Side-chain replacements in a minibinder against a Bacillus group-specific protein

The target was a group-specific protein from Bacillus, or possibly one domain of it, with this sequence: MRVFFRSESGELILDSKNEDVASLMAVLRETNSIKIGLFNYDVKKYKLEYYRHPKNEEPEKELNIILERNYNDQ

The site comprised the edge of a β-strand, a neighbouring helix and nearby loops. The starting design was a 71-residue minibinder: NEELPGEEMPGGGFRVILELPPDITKRKAKMIDALTEFLVRTESPKAKTAAERRRLRRRIRREVRRILNEN

In silico complex, binder last:
Amino acid sequence: MRVFFRSESGELILDSKNEDVASLMAVLRETNSIKIGLFNYDVKKYKLEYYRHPKNEEPEKELNIILERNYNDQ
Amino acid sequence: NEELPGEEMPGGGFRVILELPPDITKRKAKMIDALTEFLVRTESPKAKTAAERRRLRRRIRREVRRILNEN
């Protein structure tokens, strides 16, 4: 299952392909927030998506972590 | 928890979405169960017997627990 961090509009913020997803989830569990690049984000929701394309028998499964920019200076 | 019903796509594909609130991570067991049940439901048409469904559920739960850093 692939994990993505996205904005509410669907823009990709981080593809977790080269990341330790479990460590990122641990941060989110403790703070509900994560810093990616120069920006801080809060988790808005989690979206688990299952997609089966008619030409492919292999379904695609994605966990999309929906983030909202945190503009606080803290 | 908000589950959206399955949606057939115009090209014949099929998409199902489960939405979970941000605080679900504080309830690890609940998050694991929600993700597992969603995935089992979407993959169960491939499992023809009760035994196959039980094996599918166990496999999926293990994968979900691995992603969430659980053993």

All structures and changes in binding came from computation, and none was measured. Initially, binder residues 14 to 20 paired through their backbone with the target strand from Tyr46 to Arg52, while the binder's first helix lay against target Tyr46, Leu48 and Tyr50. Each trial altered the best design so far, called the parent, and only an improved variant succeeded it. Replaced residues always belonged to the binder, and the partners given for them to the target.

Trial 1 changed Lys28 to Tyr and Glu43 to Gln. Lys28 had rested against the like-charged target Arg29, and Glu43 had formed a salt bridge with Lys61. The predicted effect was to lower affinity. No reliable pose emerged. Losing the salt bridge may have outweighed any relief of repulsion, but the two replacements could not be separated.

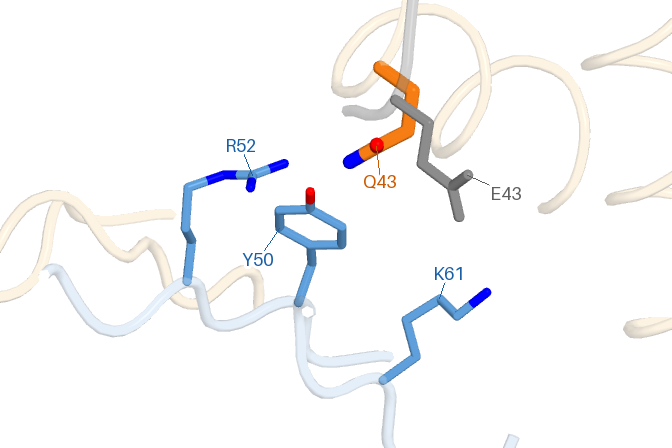
Glu43 to Gln on the parent's pose, near target Tyr50, Arg52 and Lys61, with the old side chain gray, the new one orange and target residues blue. Only one of the repeated predictions is pictured each time, with dashes for its possible hydrogen bonds; the description keeps to bonds found in a majority of the models.

Trial 2 combined Leu20 to Phe, Phe38 to Tyr, Lys46 to Asn and Arg66 to Glu. Leu20 had paired with the backbone of target Tyr46, and Phe38 had packed against Leu48 and Tyr50; Lys46 had only grazed Arg52 and Pro59, and Arg66 only Ala22. In the calculations, the set appeared to compromise binding. The binder could not be placed with confidence, perhaps because extra bulk at 20 or a hydroxyl at 38 disturbed hydrophobic packing.

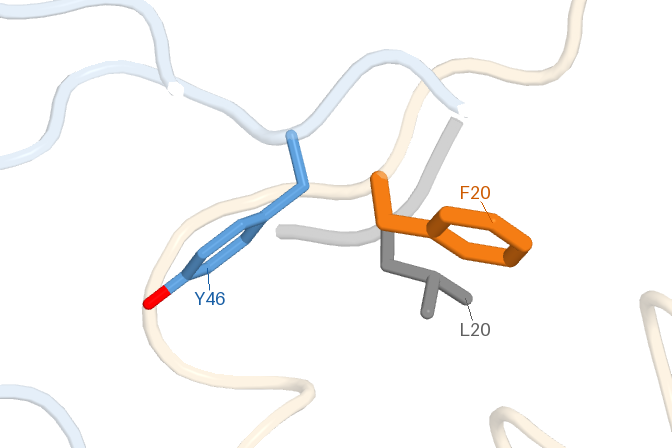
Leu20 to Phe beside target Tyr46.

Trial 3 changed Glu19 to Asp and Glu63 to Arg. Glu19 had lain against target Lys45 and Lys47, forming a salt bridge with the former, and Glu63 had hydrogen-bonded to the backbone of Met1. The pair seemed to leave predicted affinity lower. With no trustworthy pose, either the shorter acid or the reversed charge could have been responsible.

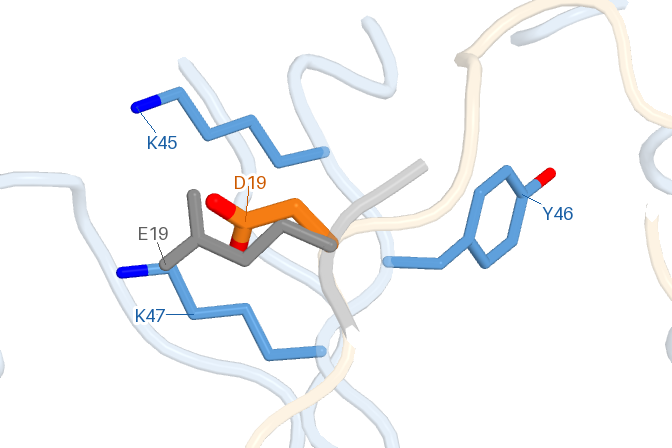
Glu19 to Asp beside target Lys45, Tyr46 and Lys47.

Trial 4 changed Ile67 to Ser, in the second helix, where the isoleucine had packed against target Met1. This improved predicted binding, and the variant became the parent. Serine kept that contact and added a hydrogen bond to the Met1 backbone, which plausibly helped in this pose. Binder Met31 and Leu35 also gained packing on target Met25 and Leu63, respectively, while binder Phe38 lost touch with Tyr50.

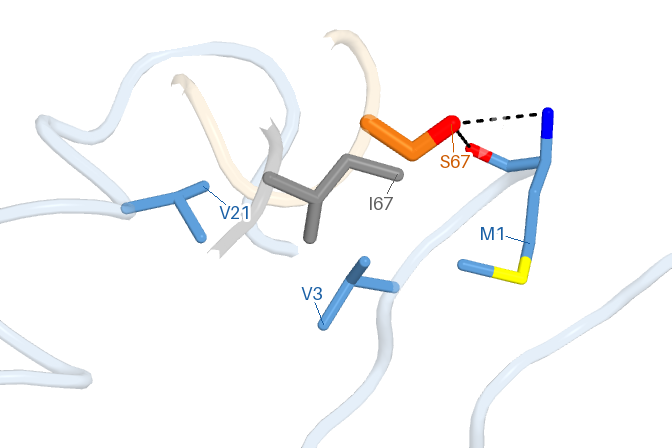
Ile67 to Ser near target Met1, Val3 and Val21.

Trial 5 tested Glu19 to Asp alone, where the glutamate still touched target Lys45 and Lys47 and formed its salt bridge to Lys45. Judged against the parent, it conferred greatly diminished binding in the model. No dependable pose remained. Aspartate keeps the charge but is one methylene shorter, so this parent may have relied on glutamate's reach or packing.

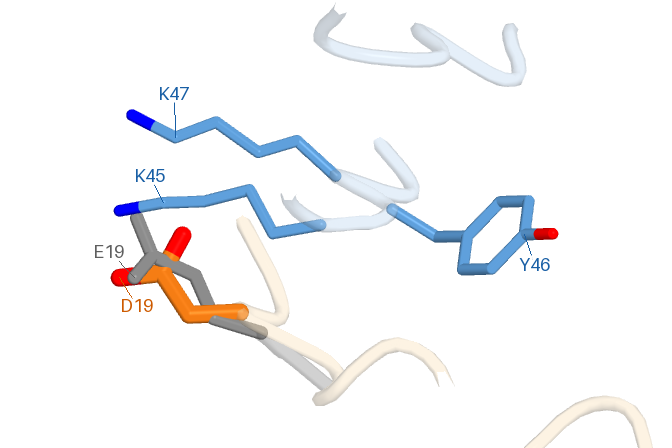
Glu19 to Asp with target Lys45, Tyr46 and Lys47.

Trial 6 changed Glu63 to Tyr. In the current parent, this glutamate had packed against target Lys61 in a salt bridge. The predicted effect was to keep affinity about unchanged. Tyrosine found no stable partner and the pose shifted. Binder residues 16 to 18 gained packing along the target strand while the first helix lost some, changes that may have cancelled.

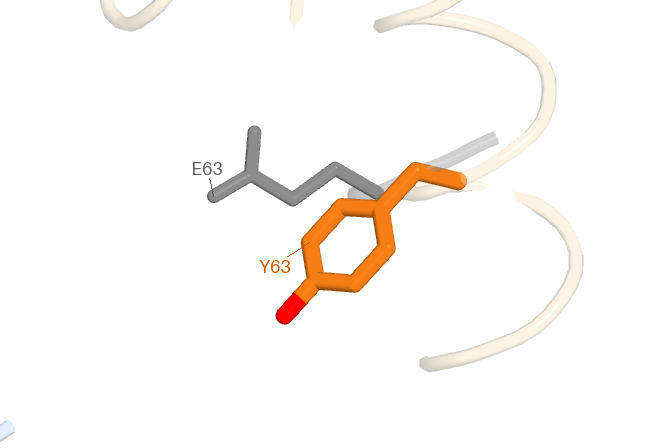
Glu63 to Tyr, with the parent overlaid on the variant's pose and no target residue near enough to draw.

Trial 7 changed Glu19 to Lys and Asn69 to Arg. Glu19 had held its salt bridge to target Lys45; Asn69 had hydrogen-bonded to Asp20 and touched Val21 and Ala22. By computation, the pair appeared to compromise binding severely. No credible pose was found. A lysine facing target Lys45 and Lys47 would be expected to meet repulsion, although Arg69 may have shared the blame.

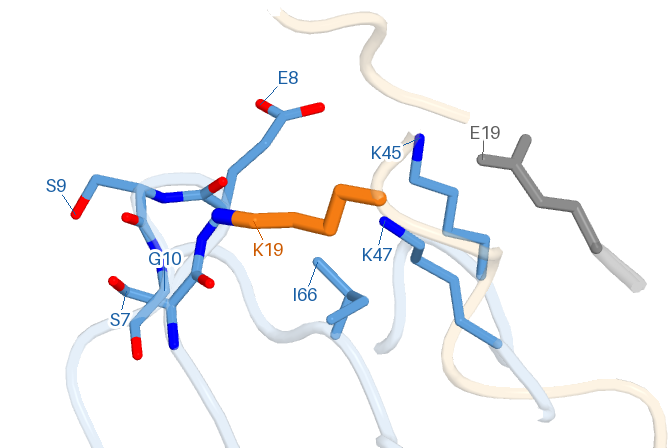
Glu19 to Lys on the parent's pose, with target residues including Glu8, Lys45 and Lys47.

Trial 8 changed Ile17 to Gln and Asp33 to Leu. Ile17 had packed against target Glu49, whereas Asp33, in the first helix, had made no lasting contact. The pair seemed to leave predicted affinity much higher, and both were carried forward. Gln17 still touched Glu49, but the pose shifted, and Leu33 packed against target Val21 and Leu48, with a backbone hydrogen bond to Tyr50. Binder Leu18 and Leu20 also gained packing on Leu48, and binder Lys28 no longer sat close to Arg29. Exchanging a charge for a hydrocarbon probably let the helix settle on this hydrophobic patch, though Leu33 was not tested alone.

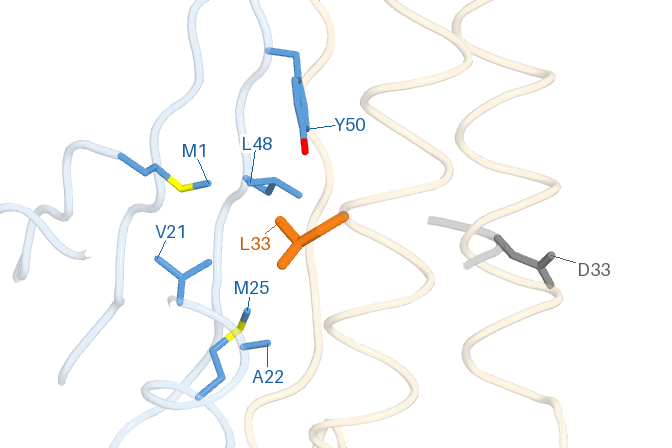
Asp33 to Leu near target Val21, Leu48 and Tyr50, with the parent overlaid on the variant's pose.

Trial 9 combined Leu4 to Gln, Gln17 to Ile, Glu19 to Asp and Ser67 to Ile. Leu4 and Ser67 had no persistent contacts in this pose; Gln17 had touched target Glu49, and Glu19 had formed a salt bridge with Lys45. The set improved predicted binding and became the parent. Gln4 hydrogen-bonded to target Lys47, Asp19 bridged both Lys45 and Lys47, Ile17 packed on Glu49, and Ile67 remained unengaged. No single replacement could be credited. Aspartate had been harmful in trial 5, so its acceptance here may have depended on the shifted pose or the accompanying replacements.

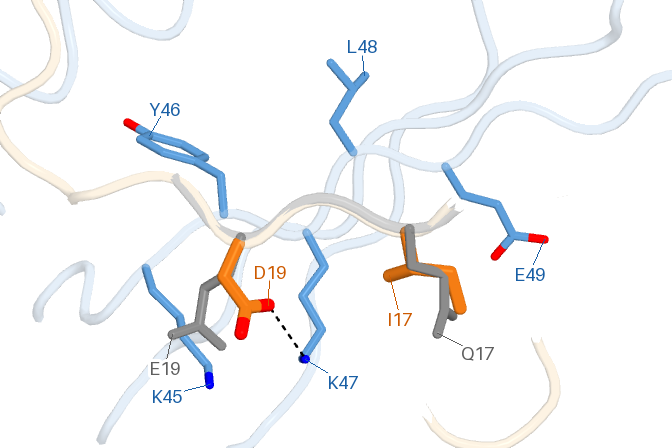
Glu19 to Asp and Gln17 to Ile along the target strand from Lys45 to Glu49.

Trial 10 changed Met9 to Glu and Glu37 to Asp. Met9 had brushed target Tyr51, while Glu37 had packed on Tyr50 and formed a salt bridge with Lys61, close to the like-charged Glu58. Relative to the parent, the pair conferred essentially no change in modelled binding. Glu9 packed on Tyr51, and Asp37 kept both favorable contacts while avoiding Glu58, suggesting that this repulsion had cost little.

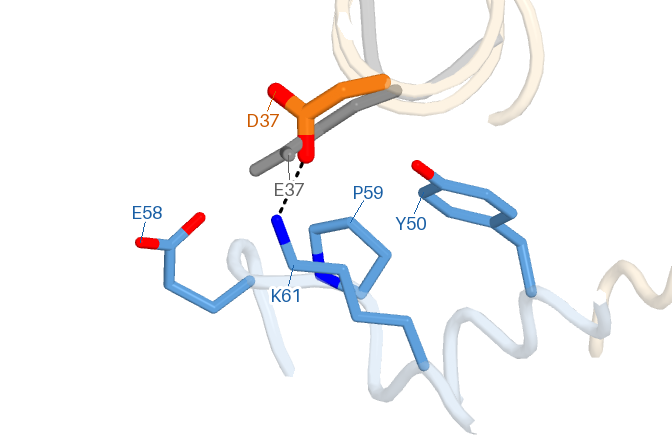
Glu37 to Asp among target Tyr50, Glu58, Pro59 and Lys61.

Trial 11 changed Pro45 to Lys, in the first helix, where the proline had rested on target Arg52. The predicted effect was to leave affinity much as it was. The lysine formed a salt bridge with target Glu57 but also lay against the positive Arg52, so attraction and repulsion may have balanced.

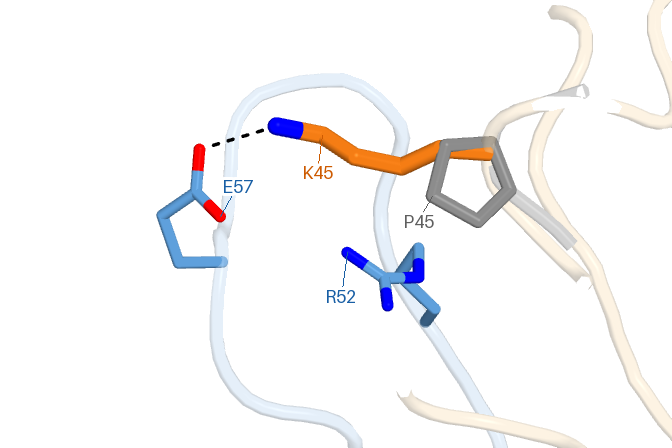
Pro45 to Lys beside target Arg52 and Glu57.

Trial 12 changed Ile32 to Val, a residue that had only skimmed target Leu48. In the model, the replacement appeared to be neutral. Valine made the same marginal contact, so the missing methyl group had probably contributed little.

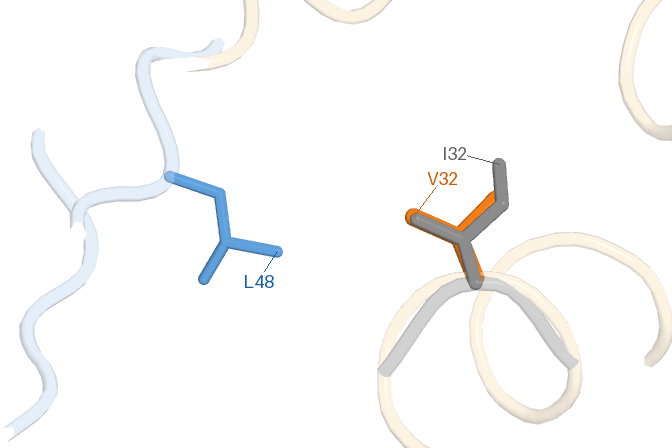
Ile32 to Val near target Leu48.

Trial 13 paired Glu37 to Asp with Pro45 to Lys. The old residues had contacted target Tyr50 and Lys61, and target Arg52, respectively. The combination seemed to leave predicted affinity about where it was. Asp37 kept its bridge to Lys61 and the new lysine again reached Glu57. Salt bridges at an interface's rim often add little because they compete with water, which may have applied here.

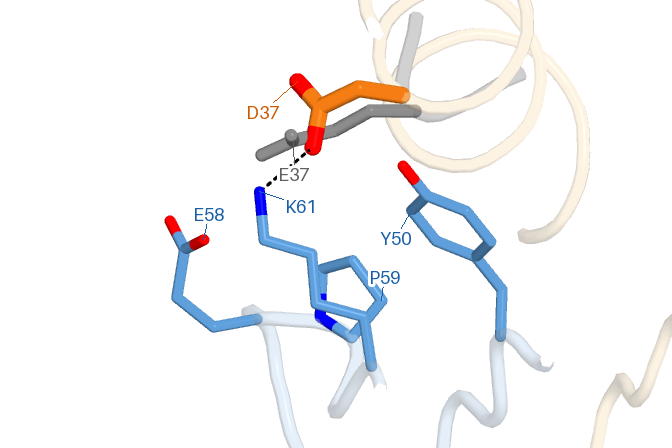
Glu37 to Asp with target Tyr50, Glu58, Pro59 and Lys61.

Trial 14 changed Asp19 to Leu, replacing the acid that had bridged target Lys45 and Lys47. This had no appreciable effect on predicted binding. Leucine packed against Lys47, while both salt bridges and the hydrogen bond from binder Gln4 disappeared. Contact with the lysine's hydrocarbon stem may have compensated, or the complex may by now have depended less on this position.

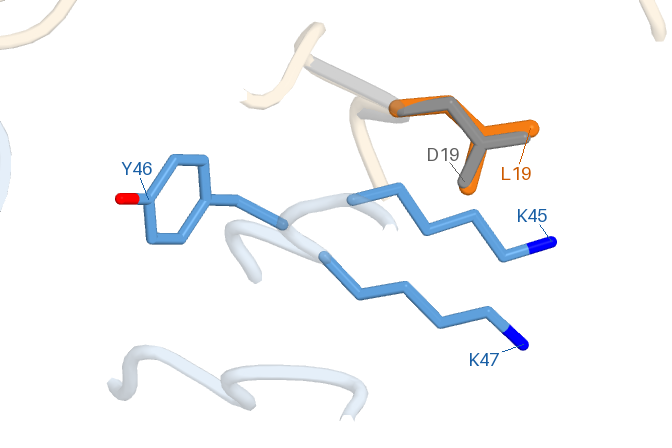
Asp19 to Leu beside target Lys45, Tyr46 and Lys47.

Trial 15 combined Val16 to His, Asp19 to Met, Ile24 to Gln and Lys26 to Leu. Val16 had paired with the backbone of target Tyr50, Asp19 had bridged Lys45 and Lys47, and Ile24 had packed on Met25 and Tyr46. Lys26 had lain against Ala22, Ser23 and Ala26, hydrogen-bonding to the serine. Compared with the parent, the set conferred sharply diminished binding in the prediction. The pose became indeterminate. Since leucine had been tolerated at 19, polar groups at 16 and 24, or the loss of Lys26, seemed likelier causes.

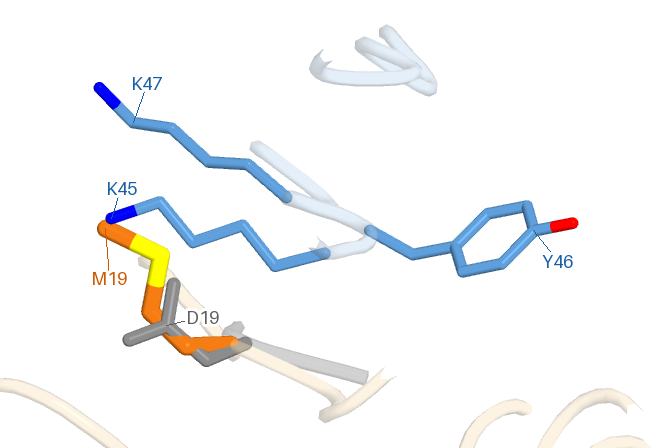
Asp19 to Met beside target Lys45, Tyr46 and Lys47.

Trial 16 combined Met9 to Glu, Val16 to Ile, Thr36 to Ala and Pro45 to Lys. Met9 had lightly touched target Tyr51, Val16 had paired with Tyr50, Thr36 had packed on that tyrosine, and Pro45 on Arg52. The computed effect was to keep affinity roughly constant. Ile16 preserved the pairing and added packing on Tyr50, which Ala36 still touched. Glu9 had no regular partner, and the new lysine lay against Arg52 and Glu57. The main contacts survived, which probably explained the tolerance.

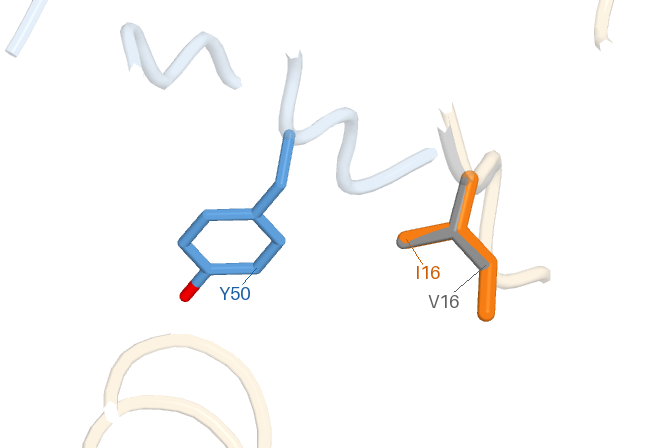
Val16 to Ile beside target Tyr50.

Trial 17 changed Val16 to Leu, at the residue paired with the backbone of target Tyr50. According to the calculations, this appeared to be neutral. Leucine retained the pairing and packed on Tyr50, and binder Thr36 gained a hydrogen bond to it. Binder Leu33 and Gln4, however, lost their hydrogen bonds to the target, so the larger side chain seemed merely to redistribute contacts.

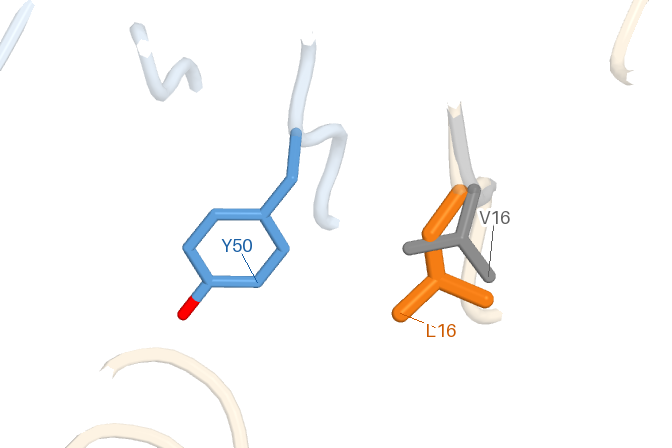
Val16 to Leu beside target Tyr50.

Trial 18 combined Val16 to Asn, Ile24 to Val, Thr25 to Val and Lys30 to Glu. Val16 had paired with target Tyr50 and Ile24 had packed on Met25 and Tyr46; Thr25 and Lys30 had made glancing contact with Arg29 and Ala22, respectively. The set seemed to leave predicted affinity far lower. No convincing pose was obtained. Asparagine generally favors strands less than valine does, and a smaller residue at 24 may have loosened packing, but neither cause was isolated.

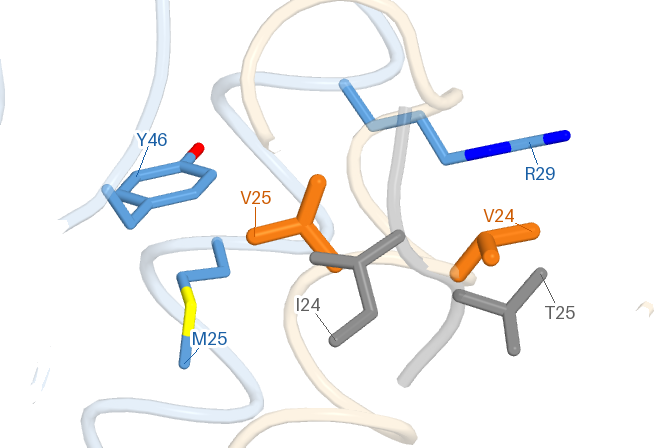
Ile24 to Val and Thr25 to Val on the parent's pose, near target Met25, Arg29 and Tyr46.

Trial 19 changed Lys46 to Asn, where the lysine had made no sustained contact with the target. This had virtually no effect on predicted binding. Asparagine was equally unengaged, consistent with a position outside the interface.

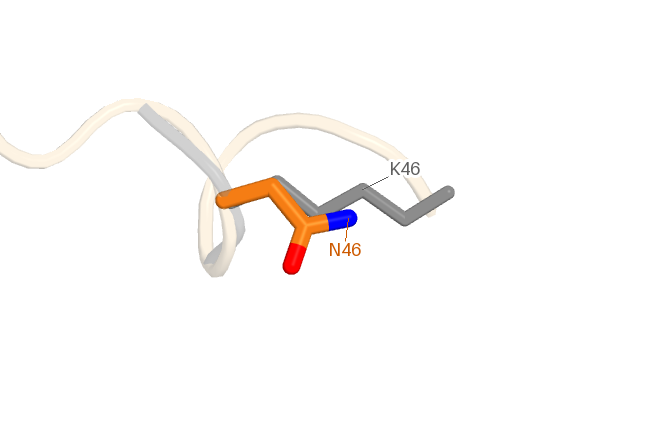
Lys46 to Asn, with no target residue near enough to draw.

The best design overall was the variant from trial 9: NEEQPGEEMPGGGFRVILDLPPDITKRKAKMILALTEFLVRTESPKAKTAAERRRLRRRIRREVRRILNEN

It differed from the start only by Leu4 to Gln, Glu19 to Asp and Asp33 to Leu, since positions 17 and 67 had returned to isoleucine. It was predicted to bind far better than the starting design, through a confidently modelled interface.

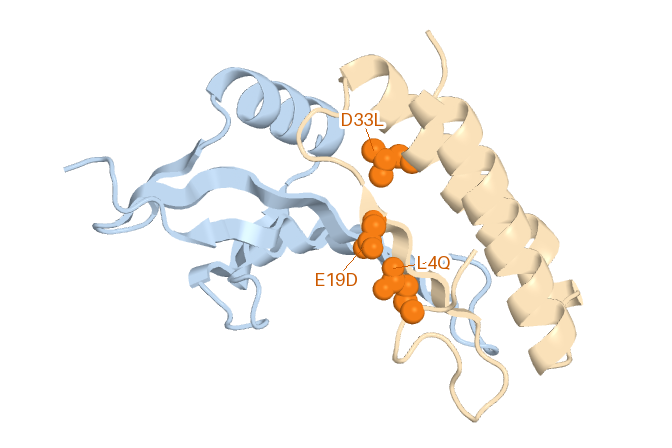
The whole final complex, with the target pale blue, the binder pale orange and side chains that differ from the start as orange spheres.

The predictions favored a binder that paired its backbone at positions 14, 16, 18 and 20 with target Arg52, Tyr50, Leu48 and Tyr46, and covered the adjoining surface with hydrophobic side chains. Binder Leu18, Leu20 and Leu33 gathered around target Leu48, Leu33 also reached Val21, and Ile24 covered Met25 and Tyr46. Valine, isoleucine and leucine all served at binder position 16.

Around this core, the models favored complementary polar partners: binder Lys26 with target Ser23, Arg15 with Glu49, an acid at 37 with Lys61, and an acid at 19 with Lys45 and Lys47. The preferred length at 19 depended on context, and leucine sufficed in the final design. Further charge pairing at the rim brought no predicted gain. The choices to avoid, inferred from trials with several replacements at once, were an acid at 33, a positive charge at 19, polar residues at 16, and a polar or smaller residue at 24.